Designing a nanobody against YaaA

The surface covered by this binder lay on the S4 domain-containing protein YaaA from Bacillota. It took in a polar loop, the helices on either side of it, and neighbouring strands near the two ends of the chain. The binder was a nanobody of 119 residues, numbered here sequentially rather than by an antibody scheme.

Target sequence: MEQEIYLTTPYVTLGQLLKIADVISSGGQAKWFLSEYGEDIFVNGENDFRRGRKLYPNDQVEIKNVGRFVMKAQS

Starting nanobody: QVKLQESGGGLVQPGESLTLSCAVSVRGATINIMGWYRQAPGKQREMVASIFKGGTTFYLDSVKGRFTVSRDNTKNTVKLQMNSLKPEDTAIYYCNAWVSADDRIYNYWGQGTQVTVSS

Computed backbone of the complex, before any changes:
Amino acid sequence: MEQEIYLTTPYVTLGQLLKIADVISSGGQAKWFLSEYGEDIFVNGENDFRRGRKLYPNDQVEIKNVGRFVMKAQS
Amino acid sequence: QVKLQESGGGLVQPGESLTLSCAVSVRGATINIMGWYRQAPGKQREMVASIFKGGTTFYLDSVKGRFTVSRDNTKNTVKLQMNSLKPEDTAIYYCNAWVSADDRIYNYWGQGTQVTVSS
């Protein structure tokens, strides 16, 4: 079960994904969320909670108790 | 203080329906994600369904087509319509909400409501 996130740019950062997916309400919350819940965040199966982590097409992000997201290129 | 109150659990026969409801008591805050998790004896808690403030939904594969999650942002209530219930749906169902206040977002759990499906 996963949500597809269609990129209008070559990539988005992990912090940007949180707002795009409505996990957070403002960019200011990204720093705090990543610090507090970083152990629950996985990019392509590896724990990674850097706000600036670049997410390219086909990268997968899983956040425990939130969901799973797959980056997709727009055609 | 944020409180989550579940209702609607019970004992039913296979094929019957139940509606779970959860009211989230919060003032002056946004509820970004509301959803339902379940835990059967001897198993890990698993997401059943969730709904984001923008309307996007997620479902556990085994409940797709049988369960429907919905939310009422006026009442801060999330509901789970469970149709065609099966014995494997037996579990404690927990309400969960991600609540945004100021520069922070917090995760809250309800106390759980028992759903039992038996022949």
């Amino acid at each position: 079960m996963e949500q597809e996130i269609y990129l209008t740019t070559p990539y988005v950062t992990l912090g940007q994904l949180l707002k795009i997916a409505d996990v957070i309400s403002s960019g200011g919350q990204a720093k705090w969320f990543l610090s507090e819940y970083g152990e629950d965040i996985f990019v392509n199966g590896e724990n990674d909670f850097r706000r600036g982590r670049k997410l390219y097409p086909n990268d997968q992000v899983e956040i425990k108790n939130v969901g799973r997201f797959v980056m997709k290129a727009q055609s | 203080q944020v409180k989550l109150q579940e209702s609607g659990g019970g004992l039913v026969q296979p094929g019957e329906s139940l509606t779970l409801s959860c009211a989230v008591s919060v003032r002056g805050a946004t509820i970004n994600i509301m959803g339902w998790y379940r835990q059967a004896p001897g198993k890990q808690r698993e997401m059943v369904a969730s709904i984001f403030k923008g309307g996007t939904t997620f479902y556990l594969d085994s409940v797709k087509g049988r369960f429907t999650v919905s939310r009422d942002n006026t009442k801060n209530t999330v509901k789970l319509q469970m149709n065609s219930l099966k014995p494997e749906d037996t579990a404690i169902y927990y309400c969960n909400a991600w609540v945004s206040a100021d520069d922070r977002i917090y995760n809250y759990w309800g106390q759980g409501t028992q759903v039992t499906v038996s022949s």

On the target, the loop ran from Asp22 to Ser26, the following helix displayed Gln29, Trp32 and Phe33, and Asn65 and Val66 lay toward the C-terminus. All structures and binding effects described here were computed, and none was measured. Each candidate carried substitutions in the nanobody and was compared with the baseline, the best design up to that point.

1. K53R+Y106F left predicted binding essentially unchanged. In CDR2, arginine only grazed the target's Asp22 and Ser25, as lysine had. In CDR3, phenylalanine took over the packing of Tyr106 against the target's Trp32, which suggested that the ring mattered more than its hydroxyl. The starting design remained the baseline.

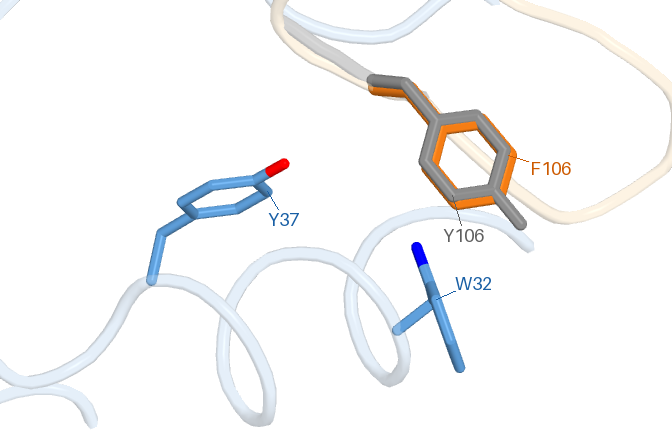
Y106F is shown with target Trp32 and Tyr37, with the old side chain in gray, the new one in orange and target residues in blue. Dashes in these pictures mark polar contacts in a single prediction; only those that persist from model to model count as bonds in the text.

2. S100G+A101S greatly improved predicted binding. The binder's Ser100, in CDR3, had hydrogen-bonded to target Ser25 and Gln29, whereas glycine barely reached Gln29, and position 101 stayed marginal. The binder's Asp103 gained packing on target Gly28, while its Asn32 lost a hydrogen bond to the backbone of target Val23. These contacts did not explain so large a gain, though glycine may have let CDR3 settle more comfortably. Both substitutions entered the baseline.

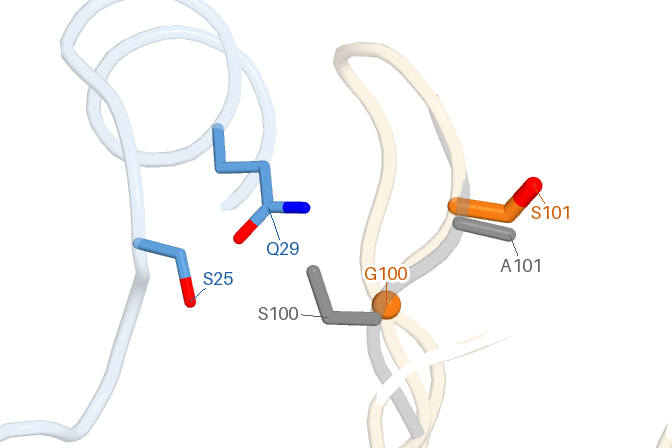
S100G+A101S is shown beside target Ser25 and Gln29.

3. With F52Y+N96K, predicted binding was much weaker, and no reliable pose emerged. The binder's Phe52 in CDR2 had rested on target Ala21 and Asp22, and its Asn96 in CDR3 had lain at the fringe of target Asn65. Either the added hydroxyl or the long, charged lysine may have been hard to accommodate, but without a pose the cause stayed open. Neither was kept.

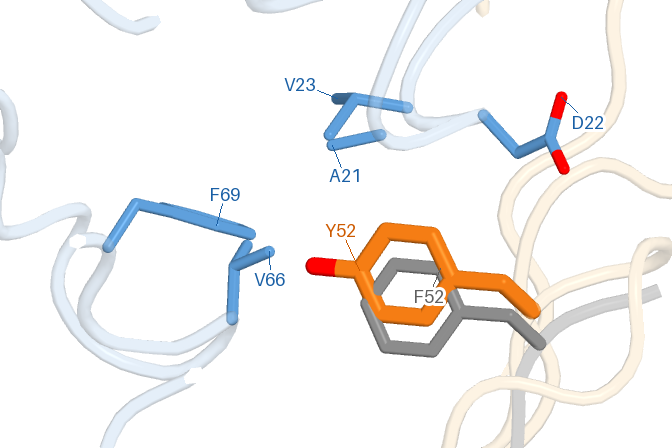
F52Y is shown with target Ala21, Asp22, Val23, Val66 and Phe69.

4. R104H+N107F, both in CDR3, reduced predicted binding. Histidine preserved the backbone hydrogen bond to target Gln29 and the packing on target Trp32. Phenylalanine packed on target Asn65, which the binder's Asn107 had hardly touched, but the framework residues Tyr37 and Trp109 lost their packing there. The binder's Tyr37 also traded its hydrogen bond to the Asn65 backbone for one to the side chain. The new ring may have crowded this corner, and the pair was dropped.

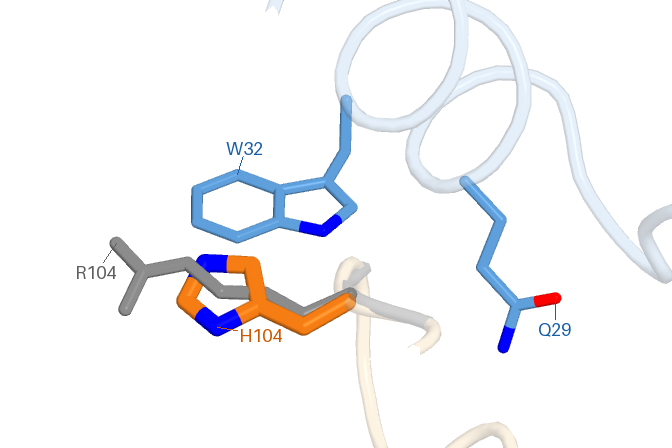
R104H is shown beside target Gln29 and Trp32.

5. F52Q+F58Y, both in CDR2, gave stronger predicted binding. Gln52 still packed on target Asp22 and added a hydrogen bond to the backbone of target Ile20, which a phenyl ring could not offer. Tyr58 lay on target Gln3 but gave up Glu2 and Phe69. In CDR1, Asn32 regained its bond to the target's Val23 backbone, and Ile33 paired backbone to backbone with target Asp22 while leaving Val66. Better hydrogen bonding around the target loop plausibly outweighed the lost packing. The pair became part of the baseline.

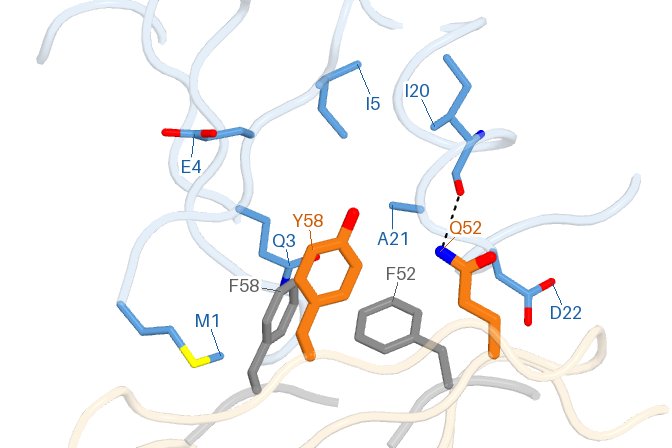
F52Q+F58Y is shown with target residues including Gln3, Ile20, Ala21 and Asp22.

6. W98F+D103G sharply reduced predicted binding. The binder's Trp98 in CDR3 had packed on target Val23, Phe33, Tyr37, Asn65 and Val66 and hydrogen-bonded to the Asn65 backbone. Phenylalanine, smaller and lacking the indole NH, retained only Phe33 and Val66. Gly103 lost the packing on target Gly28, and the binder's Asn32 and Ile33 lost contacts with target Asp22. An underfilled hydrophobic patch seemed the likeliest cause, although glycine could also have loosened CDR3. The baseline stood.

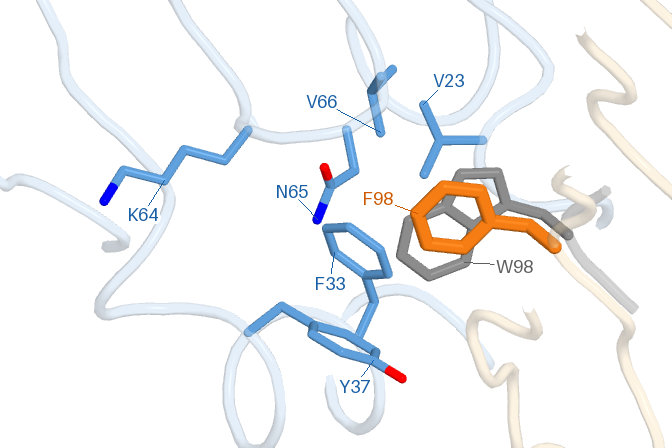
W98F is shown among target Val23, Phe33, Tyr37, Lys64, Asn65 and Val66.

7. For I33G+S50L, predicted binding was far weaker, and the complex had no dependable pose. The binder's Ile33 had packed on target Asp22 and hydrogen-bonded to it through the backbone, while Ser50 in CDR2 had only brushed target Gln3. Glycine removed a side chain that may have held CDR1 in shape, and leucine added bulk where there may have been little room. Both were discarded.

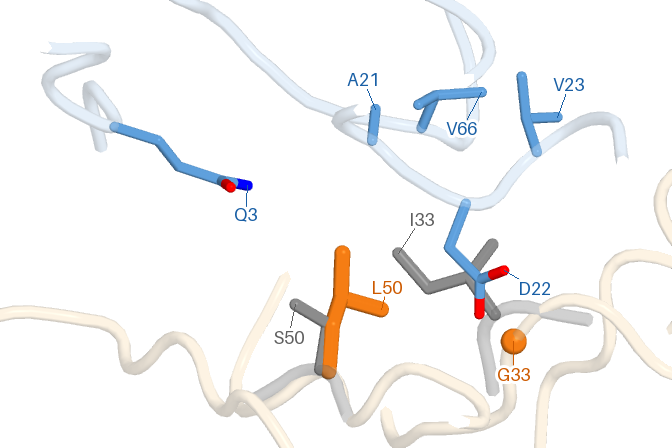
I33G+S50L, laid onto the earlier design's pose, is shown with target Gln3, Ala21, Asp22, Val23 and Val66.

8. Predicted binding improved with K53R+Y58A. By now the binder's Lys53 was well engaged, with packing, a backbone hydrogen bond and a salt bridge to target Asp22, plus a hydrogen bond to target Ser25. Arginine kept them all. Ala58 largely withdrew from target Gln3, while framework Met47 gained packing on target Gly67 and the binder's Gln52 on target Ala21. Removing the ring may have let the nanobody sit closer, but K53R had been neutral only on a different baseline, so the credit could not be divided. Both were carried forward.

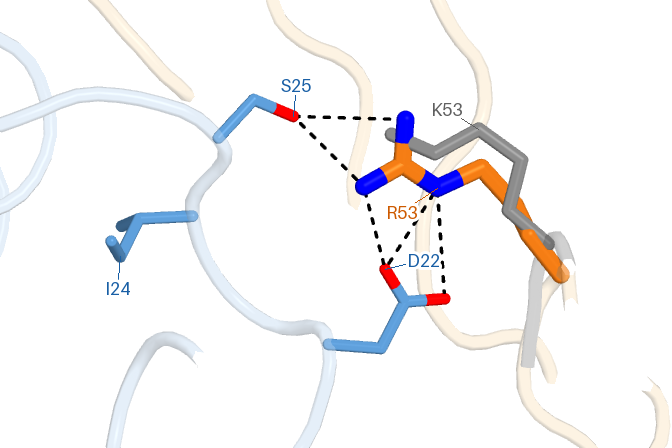
K53R is shown beside target Asp22, Ile24 and Ser25.

9. D103T+R104I made no appreciable difference to predicted binding. Thr103 packed on target Gly28, and Ile104 kept the backbone hydrogen bond to target Gln29 and the packing on target Trp32. The binder's Asn107 added a backbone bond to target Tyr37. This stretch of CDR3 apparently relied on shape and main-chain contact more than on either charge. The baseline was retained.

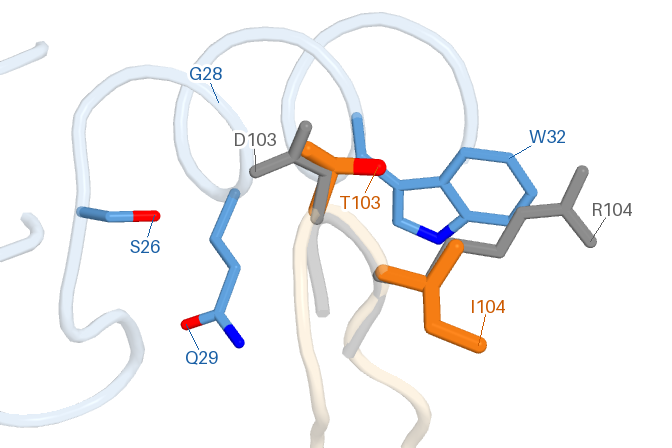
D103T+R104I is shown with target Ser26, Gly28, Gln29 and Trp32.

10. After A58G+Y59F, predicted binding was about the same. Both CDR2 positions lay at the rim of the interface and scarcely met the target's Met1, before or after. The binder's Trp98 picked up packing on target Asn65, to no evident benefit. The deleted methyl and hydroxyl groups seemed to have contributed little, and the pair was not adopted.

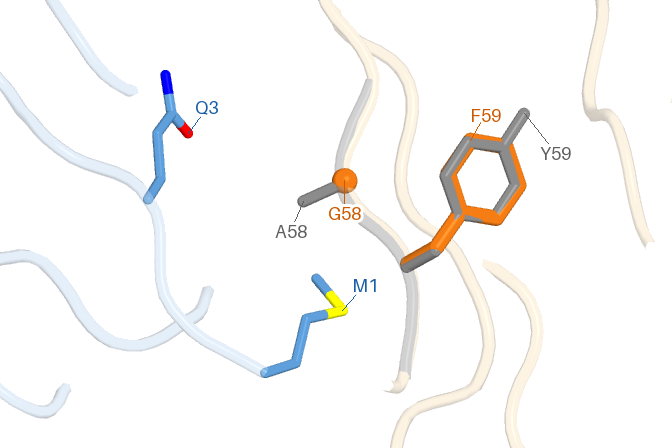
A58G+Y59F is shown near target Met1 and Gln3.

11. D102N+I105V, in CDR3, left predicted binding effectively unchanged. Asn102 kept the backbone hydrogen bond to target Gln29. The shorter Val105 no longer reached target Ile24 but still packed on Phe33 and hydrogen-bonded to Trp32 through its backbone. The binder's Asn32 and Arg53 lost their bonds to target Ser25, and its Arg104 lost the bond to Gln29, which suggested that these were dispensable. The baseline did not change.

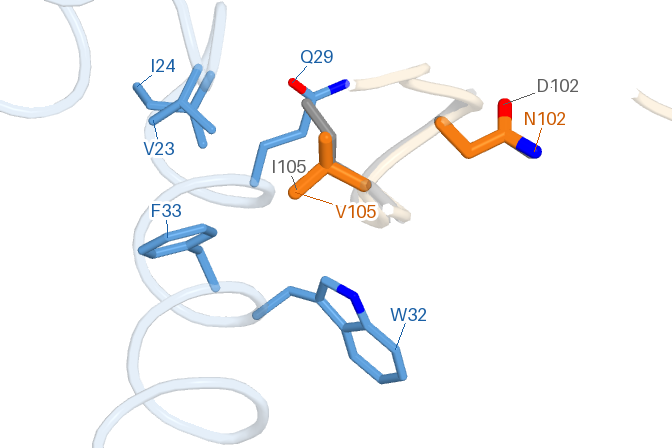
D102N+I105V is shown with target Val23, Ile24, Gln29, Trp32 and Phe33.

12. N32V+D103S made predicted binding much weaker. Val32 still packed on target Asp22 and Val23 but could not reproduce asparagine's hydrogen bonds to the Val23 backbone and Ser25. The binder's Ile33 lost its backbone bonds to Asp22, and its Gln52 switched from target Ile20 to Gln3 and Ala21. Since Ser103 still packed on target Gly28, the disturbed network around CDR1 was the more likely cause. Neither substitution was kept.

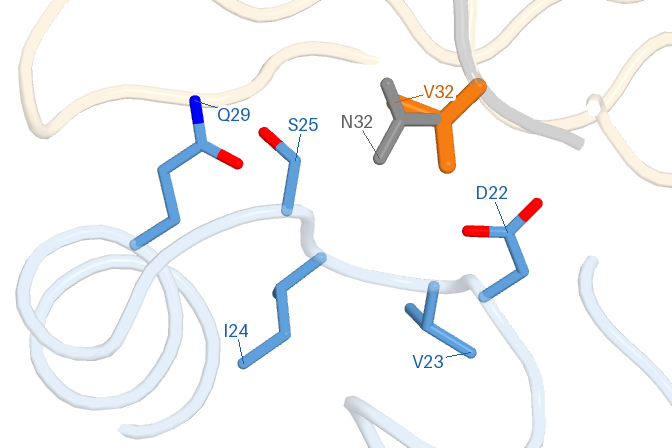
N32V is shown with target Asp22, Val23, Ile24, Ser25 and Gln29.

13. With N32H+D103L, predicted binding was greatly reduced, and the nanobody adopted a different pose. His32 hydrogen-bonded to target Asp22 instead of Val23 and Ser25, and Leu103 left target Gly28 to pair with the backbone of target Glu4. Histidine was polar but perhaps too bulky for the place asparagine had occupied, although leucine could also have driven the shift. The pair was set aside.

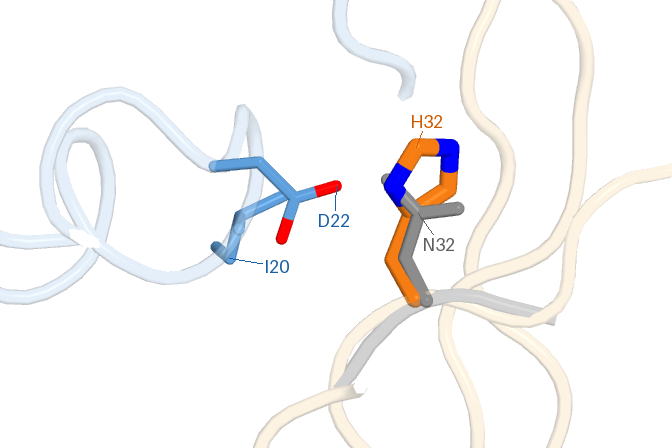
N32H is shown with target Ile20 and Asp22, with the old binder laid onto the new pose.

14. R53P+S101D led to far weaker predicted binding. Proline, with neither a positive charge nor a backbone NH, kept only the packing on target Asp22, losing the salt bridge and hydrogen bonds of Arg53. The binder's Asn32 and Ile33 also lost contacts with Asp22. Asp101 remained as marginal to target Gln29 as serine had been, so proline was the more probable cause. The baseline stayed in place.

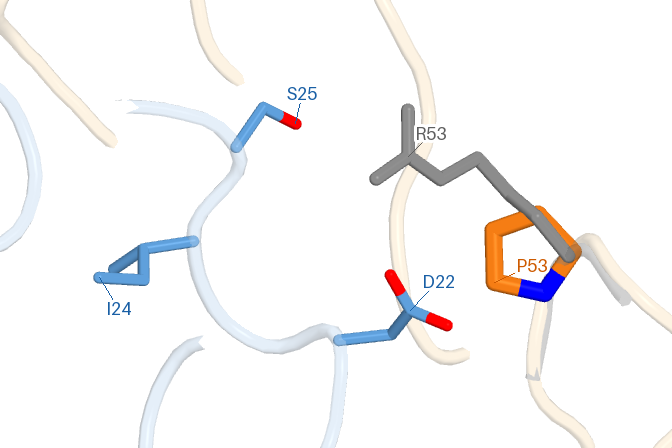
R53P is shown beside target Asp22, Ile24 and Ser25.

15. Y59L+R104K left predicted binding much as it was. Leu59 only skimmed target Met1, as tyrosine had. Lys104 kept the backbone hydrogen bond to target Gln29 and lay against target Trp32. Like arginine and isoleucine, it offered an aliphatic stretch that probably suited the flat indole. The substitutions were not carried forward.

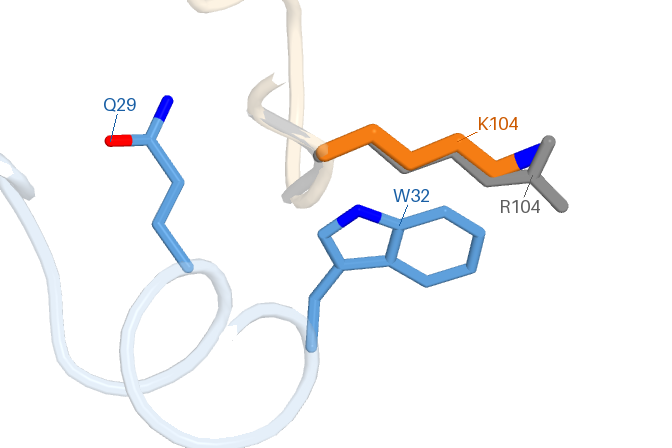
R104K is shown beside target Gln29 and Trp32.

16. R53Q+Y59R strongly reduced predicted binding and changed the pose. The neutral Gln53 could form no salt bridge and barely reached target Asp22, while Arg59 made no lasting contact with the target. Together with the proline result, this pointed to a need for positive charge at position 53, though an effect of Arg59 could not be excluded. Both were rejected.

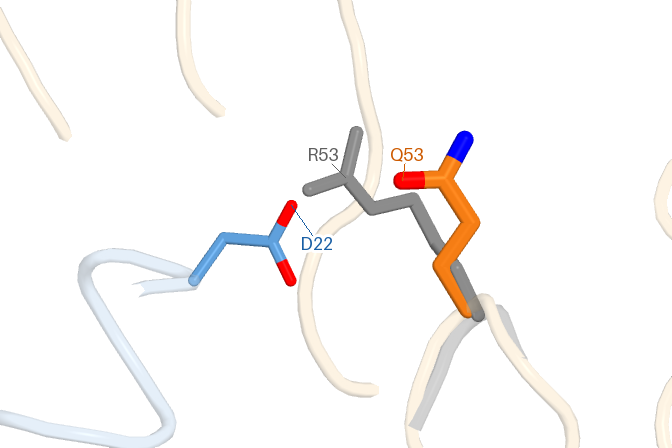
R53Q is shown with target Asp22, with the old binder laid onto the new pose.

The best design overall was candidate 8, which differed from the start by F52Q+K53R+F58A+S100G+A101S. Its predicted binding was far stronger than that of the starting nanobody, and its interface was modelled with confidence.

Final nanobody: QVKLQESGGGLVQPGESLTLSCAVSVRGATINIMGWYRQAPGKQREMVASIQRGGTTAYLDSVKGRFTVSRDNTKNTVKLQMNSLKPEDTAIYYCNAWVGSDDRIYNYWGQGTQVTVSS

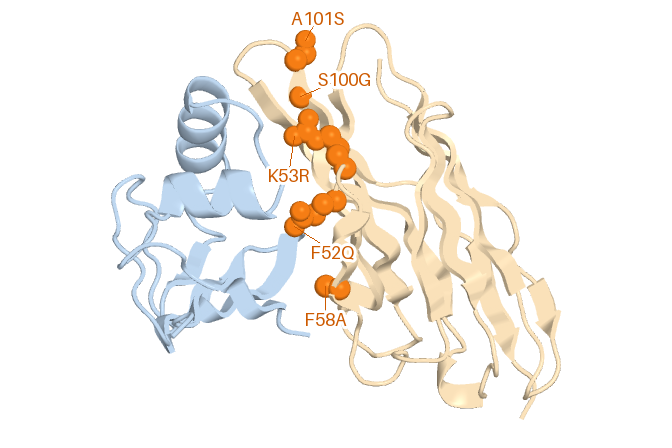
The whole final complex is shown with the target in pale blue, the binder in pale orange and the side chains that differ from the start as orange spheres.

Because substitutions came in pairs, the preferences at single positions remained inferences. Around the target's Asp22 and Val23, the predictions favored a close polar network from the binder: a compact amide at position 32, isoleucine at 33, glutamine at 52 reaching the target backbone, and arginine or lysine at 53 for the salt bridge. On the patch formed by target Val23, Phe33, Tyr37 and Val66, they favored the full indole of the binder's Trp98, with framework Tyr37 and Trp109 against target Asn65. Along the target's Trp32 and Phe33, they favored nonpolar contact from binder positions 104 to 106, with some freedom in the side chain. Glycine at 100 with serine at 101 did well, and position 58 needed no ring.

The predictions argued against shrinking the binder's Trp98 or Ile33, replacing its Asn32 with a hydrophobic or bulkier residue, and removing the positive charge at 53. With less certainty, they also disfavored added bulk at binder positions 50, 96 and 107.